# Varying a nanobody against bacterial thioredoxin

Target, bacterial thioredoxin: MGALSVNSDNFDCEVLKCSKPVIVDFWASWCGPCMRLSPIIDEIADELSDKVKIVKVNTEENPSINTQYNVLSIPTLILFKNGKMIDSMIGVSSKKNISDWILSII

Starting nanobody, numbered sequentially along its chain: QLQLVESGGGLVQAGGSMRLSCAASGFSSDDVFGWHRQAPGKQRELVAKIKRGVTDYDDSVKGRFTISRDNTKNTVYLQMNSLKVEDTAVYYCAAFTERPGAMHLYWGQGTQVTVSS

This is the structural model for those sequences.
Amino acid sequence: MGALSVNSDNFDCEVLKCSKPVIVDFWASWCGPCMRLSPIIDEIADELSDKVKIVKVNTEENPSINTQYNVLSIPTLILFKNGKMIDSMIGVSSKKNISDWILSII
Amino acid sequence: QLQLVESGGGLVQAGGSMRLSCAASGFSSDDVFGWHRQAPGKQRELVAKIKRGVTDYDDSVKGRFTISRDNTKNTVYLQMNSLKVEDTAVYYCAAFTERPGAMHLYWGQGTQVTVSS
Repeated sequence: MGALSVNSDNFDCEVLKCSKPVIVDFWASWCGPCMRLSPIIDEIADELSDKVKIVKVNTEENPSINTQYNVLSIPTLILFKNGKMIDSMIGVSSKKNISDWILSII
Repeated sequence: QLQLVESGGGLVQAGGSMRLSCAASGFSSDDVFGWHRQAPGKQRELVAKIKRGVTDYDDSVKGRFTISRDNTKNTVYLQMNSLKVEDTAVYYCAAFTERPGAMHLYWGQGTQVTVSS
């Protein structure tokens, strides 16, 4: 199951009020590195579906969310837990690095 | 220092024309540039974008708006023709620069465009 697309209308519900930890993938269609990360994120979302929820936010369409969480580079992964931003990872990384990062903080 | 500064906004009558400018200091010719707008009470939306001369437009502005870039002046333009009241918004210049494994996002401060009937 791939990652759910989220925008400013449902960010509160899908991310901040979610009982599971949530990873938000900030991306844009013109971002080559984002396209390289996308299949990796989809694999992780399937493999860790019992432990973490993974969603995607289009930064071109949701600049207020970018500003709120100081997203100045993409791709950026932000982990939310109990409605709070806990940690972030900027840029493309390997599936192993991203999975290890997620598991170390959930 | 990378910086985006918009200018050229103001008041215009419906059916009129206006050109917005974005001074894009320090950006490369390969960077992606765009114009976005935010009307009162609405989400910010993409209007037009340009990369290496390839352009893309929101359907609501096709045939009326033209994005262009002058690399010698480091300036991105938005020519707006046949303006409608619904084009009233704050217009933002945006840029995306490539970094190893990522792209960095830049936004201007915005310029108000008001179209009166």

All structures and binding outcomes described here are computed predictions, and none comes from an experiment.

## 1. R52→Y/G101→D

The nanobody changes R52→Y/G101→D are predicted to be neutral and are not kept. Position 52, in CDR2, makes no lasting contact as either residue. Position 101, in CDR3, retains its hydrogen bond to target V92, a backbone-to-backbone link that needs no particular side chain.

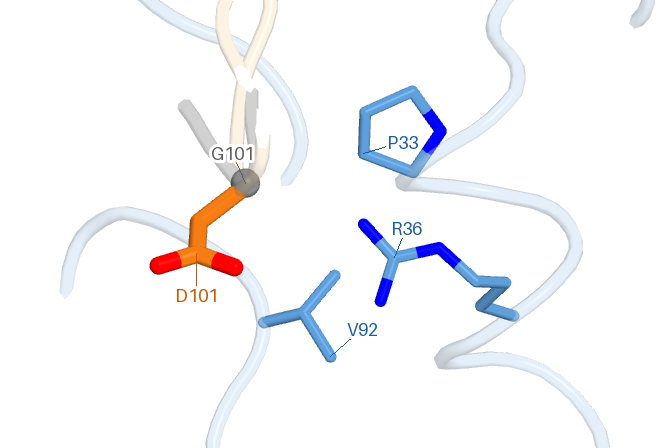
G101→D near target P33, R36 and V92, with the old side chain gray, the new one orange and target residues blue. Only one of the repeated predictions is pictured each time, with dashes for its possible hydrogen bonds; some don't hold up in repeat predictions, and the text doesn't count them.

## 2. G101→Y/H104→G

With G101→Y/H104→G, the nanobody is predicted to bind more weakly than the start, which remains the best design so far. H104 had rested against target L72 and hydrogen-bonded to that residue's backbone and to target S73. Removing its ring may be costly, but the variant cannot be placed reliably, leaving the cause open.

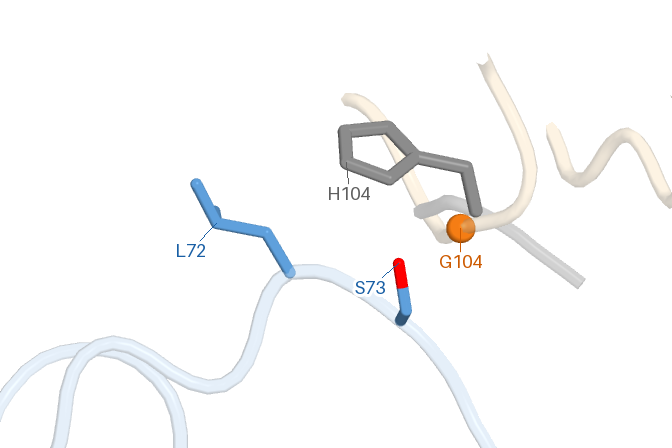
H104→G, overlaid on the earlier design's pose, beside target L72 and S73.

## 3. K51→F/F96→W

K51→F/F96→W is expected to enhance affinity, and both changes are carried forward. Neither original residue engages the target steadily. In CDR3, W96 now lies against target W30, S73 and I74, while F51 in CDR2 only grazes W30. The broader tryptophan ring plausibly reaches a surface that phenylalanine cannot, although the two contributions are not separated here.

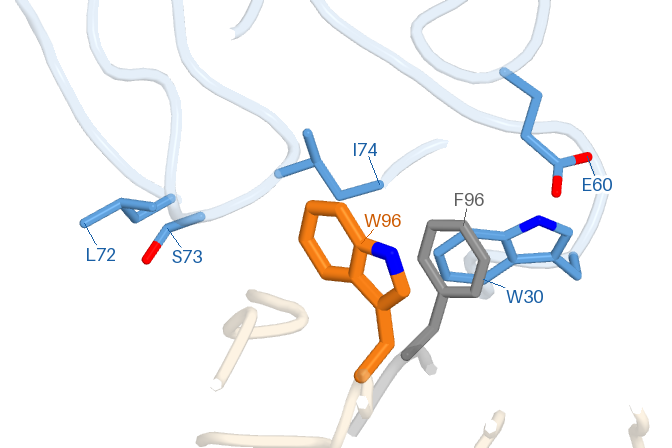
F96→W with target W30, E60, L72, S73 and I74.

## 4. V32→L/F33→Y

The CDR1 pair V32→L/F33→Y is predicted to be strongly beneficial, giving a new best design so far. Like valine, L32 touches target W30, and position 33 still has no steady partner. Nanobody F51 now settles against W30 too, while H104 shifts its packing from target L72 to S73. A snugger hydrophobic fit around W30 may help, but these modest shifts do not fully explain so large a gain.

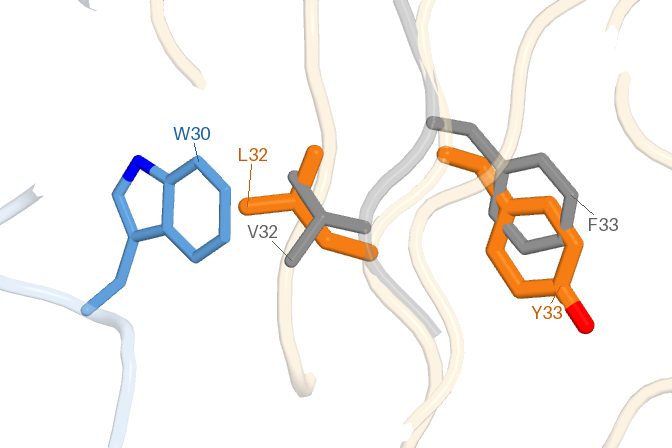
V32→L/F33→Y with target W30.

## 5. G101→D/A102→S

G101→D/A102→S is predicted to leave affinity about the same and is set aside. D101 adds a salt bridge to target R36 and packs against G91 and V92. S102, like alanine, only brushes the target. Nanobody E98 meanwhile loses contact with target P33, so gains and losses may cancel. A new salt bridge does not guarantee a better design.

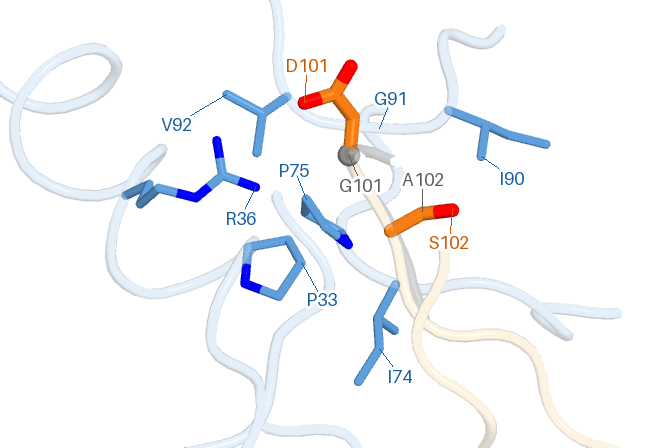
G101→D/A102→S among target residues including P33, R36, G91 and V92.

## 6. E98→W/L105→A

E98→W/L105→A is expected to reduce affinity sharply and is dropped. Within CDR3, W98 meets target P33 just as glutamate did. A105 keeps the backbone hydrogen bond to target L72 but loses leucine's packing against it, and nanobody F51 and W96 also lose contacts. Alanine is probably too short to cover L72, though W98 may share the blame.

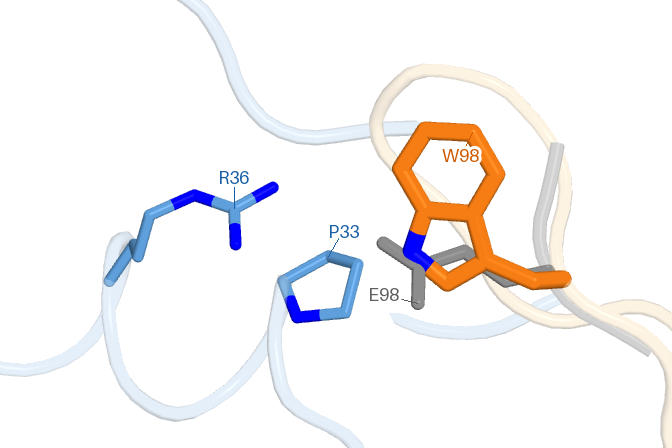
E98→W beside target P33 and R36.

## 7. H104→W/L105→V

The design with H104→W/L105→V is predicted to bind more weakly and is not retained. W104 reaches target I90 but gives up histidine's hydrogen bond to S73. V105 preserves both kinds of contact with target L72, whereas nanobody W96 loses its hold on that residue. The added hydrophobic contact apparently fails to repay these losses.

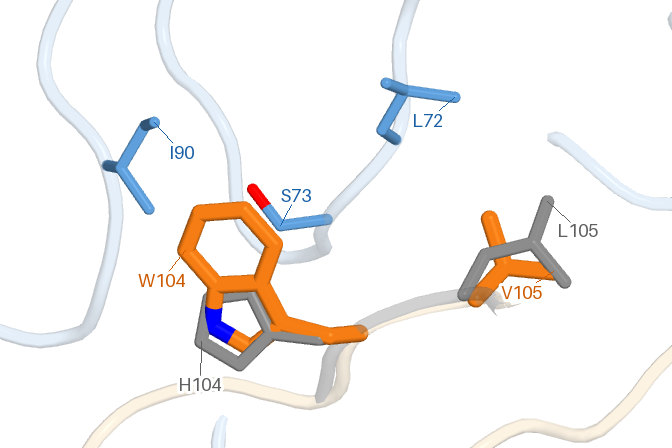
H104→W/L105→V with target L72, S73 and I90.

## 8. K49→L/M103→F

K49→L/M103→F is predicted to be highly deleterious, so both original residues stay. In CDR2, L49 still touches target E60 but cannot form lysine's salt bridge. In CDR3, F103 keeps methionine's contacts with target W30, C31, P33 and I74. The lost charge pair is the clearest explanation, although a rigid ring at 103 could also disturb nanobody W96, E98 and H104, which all lose some packing.

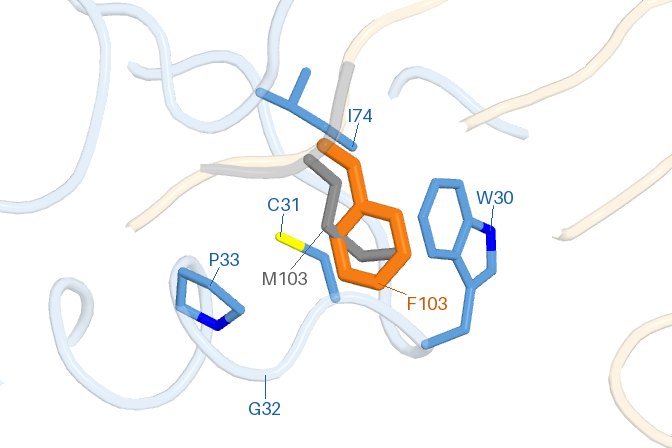
M103→F with target W30, C31, G32, P33 and I74.

## 9. F51→R/G101→F

F51→R/G101→F is predicted to be harmless, but offers no advantage and is not adopted. R51 replaces packing against target W30 with a hydrogen bond to its backbone. F101 keeps the backbone bond to target V92 and adds packing there. Both positions seem tolerant, unless one change masks the other.

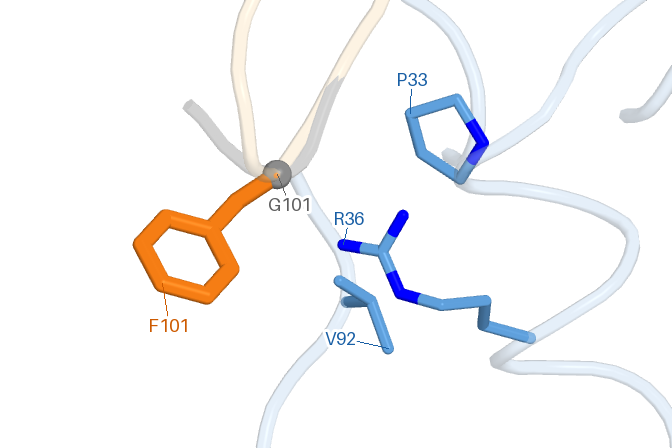
G101→F near target P33, R36 and V92.

## 10. G101→D/L105→R

Much weaker binding is predicted for G101→D/L105→R, which is rejected. The backbone bonds to target V92 and L72 survive, but R105 no longer packs against L72. Since D101 has appeared in neutral designs, arginine is the likelier cause. As with alanine in design 6, the backbone bond seems insufficient without a hydrophobic side chain against the target leucine.

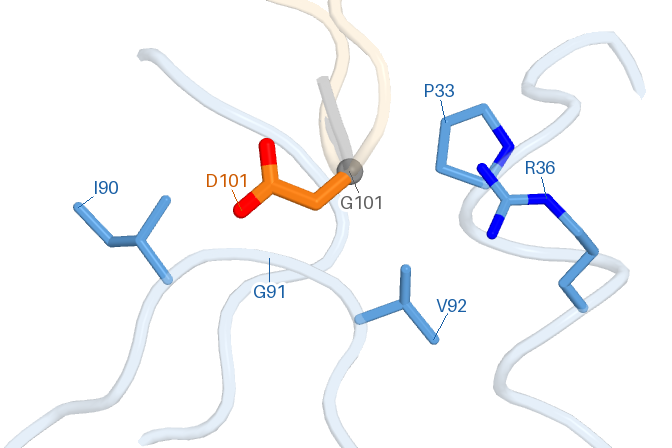
G101→D with target P33, R36, I90, G91 and V92.

## 11. W96→L/M103→T

W96→L/M103→T is predicted to be very harmful and is discarded. In the best design so far, W96 spans target W30, L72, S73 and I74, while M103 covers W30, C31 and P33. Smaller side chains would presumably leave much of this surface bare, but the modelled complex is too uncertain to show it.

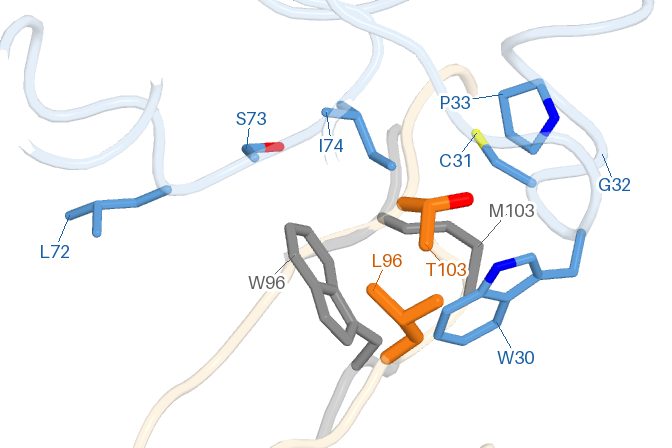
W96→L/M103→T with target residues including W30, C31, P33 and I74.

## 12. W96→I/G101→Y

A large drop in affinity is expected from W96→I/G101→Y, and neither change is kept. I96 touches target W30 but no longer reaches L72, S73 or I74. Y101 engages target V92 much as phenylalanine did in the neutral design 9, which points to the missing tryptophan as the probable cause.

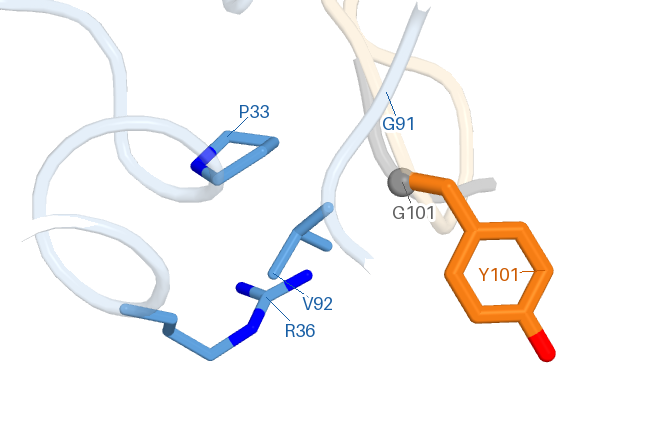
G101→Y near target P33, R36, G91 and V92.

## 13. M103→G/H104→F/L105→V

M103→G/H104→F/L105→V is predicted to be severely deleterious and goes no further. The original stretch runs along target L72 to I74, secured by backbone hydrogen bonds at both ends. No dependable placement emerges for the variant. On chemical grounds, glycine removes methionine's packing, and phenylalanine cannot reproduce histidine's hydrogen bond to target S73.

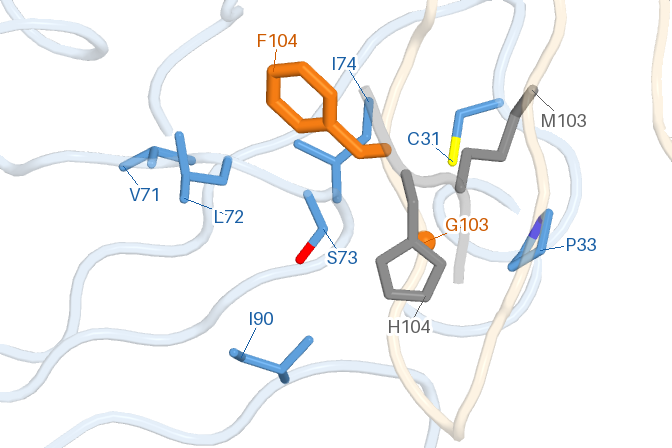
M103→G/H104→F with target residues including C31, P33, L72, S73 and I74.

## 14. F51→L/W96→Y

With F51→L/W96→Y, the nanobody is predicted to bind far more weakly, so the best design so far stands. L51 only skims target W30, where phenylalanine packed against it. Y96 retains target W30 and I74 but misses L72 and S73. Both replacements are chemically conservative yet smaller, suggesting that reach matters here.

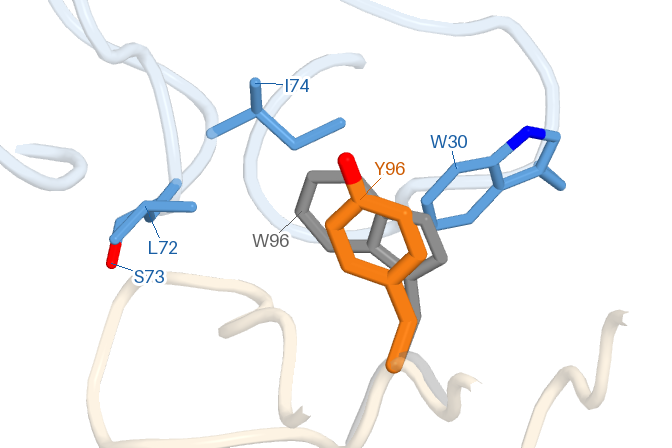
W96→Y with target W30, L72, S73 and I74.

## 15. R52→Y/P100→D/G101→D

R52→Y/P100→D/G101→D is predicted to be helpful and becomes the best design so far. D101 forms a salt bridge with target R36 and packs against V92 while keeping its backbone bond. Positions 52 and 100 have no lasting contacts before or after. The same bridge appeared in the neutral design 5, so it cannot take sole credit. Replacing P100 might relax the loop or add useful negative charge, but no design isolates that change.

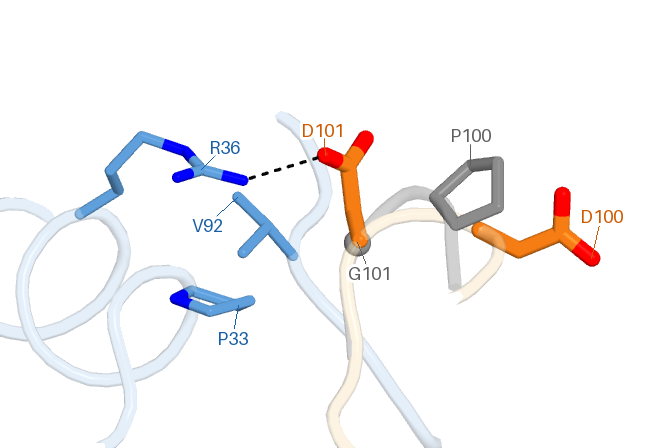
P100→D/G101→D near target P33, R36 and V92.

## 16. E98→R/D101→K/A102→L

E98→R/D101→K/A102→L is expected to reduce affinity greatly and is not carried forward. E98 and D101 had both formed salt bridges with target R36. Both bridges vanish, R98 puts a positive charge near that arginine, and K101 loses the backbone bond to target V92. L102 gains packing against target I90, but the charge reversals probably outweigh it.

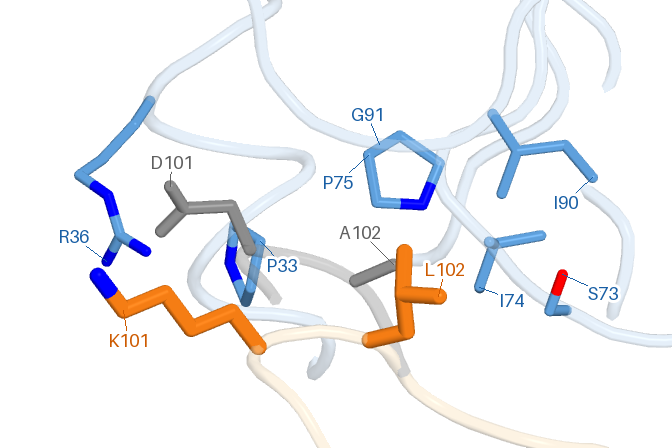
D101→K/A102→L with target residues including P33, R36 and I90.

## 17. W96→H/H104→W

W96→H/H104→W is predicted to be strongly harmful and is also dropped. H96 holds only target W30, losing L72, S73 and I74. W104 again trades the hydrogen bond to target S73 for contact with I90. Both changes may contribute, and the loss fits the other designs that shrink position 96.

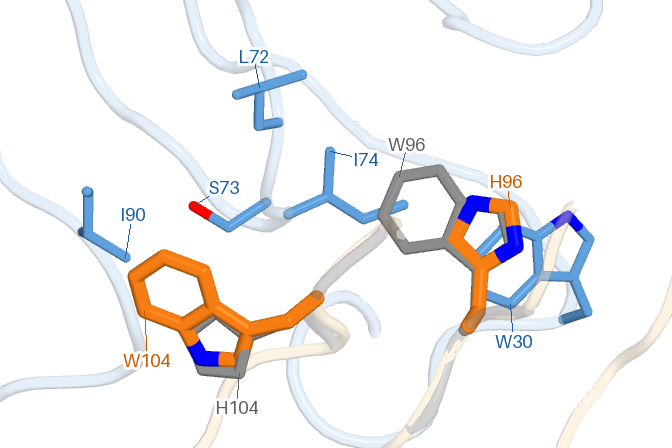
W96→H/H104→W with target W30, L72, S73, I74 and I90.

## The best design and what the target favors

Design 15 is the best overall and is predicted to bind far more tightly than the start, with a confidently modelled interface. It carries V32→L/F33→Y/K51→F/R52→Y/F96→W/P100→D/G101→D.

Its sequence: QLQLVESGGGLVQAGGSMRLSCAASGFSSDDLYGWHRQAPGKQRELVAKIFYGVTDYDDSVKGRFTISRDNTKNTVYLQMNSLKVEDTAVYYCAAWTERDDAMHLYWGQGTQVTVSS

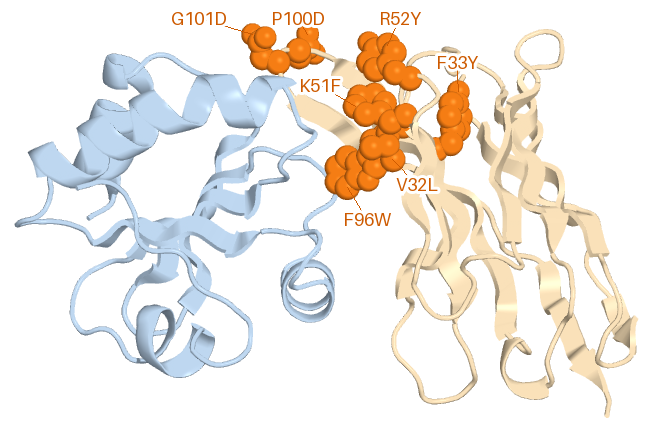
The final complex, with thioredoxin pale blue, the nanobody pale orange and side chains that differ from the start as orange spheres.

The predictions favor hydrophobic cover around target W30, supplied by nanobody L32, F51, W96 and M103. Of the residues tried at 96, only tryptophan spans from target W30 to the whole L72–I74 stretch. Along that stretch, the preferred nanobody residues are flexible M103, hydrogen-bonding H104 and hydrophobic L105. Backbone bonds from positions 101, 103 and 105 fasten CDR3 to target V92, I74 and L72.

The predictions also favor complementary charges: nanobody K49 opposite target E60, and acidic E98 and D101 opposite target R36, although position 101 can accommodate other residues.

They disfavor smaller side chains at 96 or 103, bulky aromatics in place of H104, small or charged residues at 105, loss of the charge at 49, and positive charges facing target R36. Because every design combines changes, these preferences for individual positions remain inferences.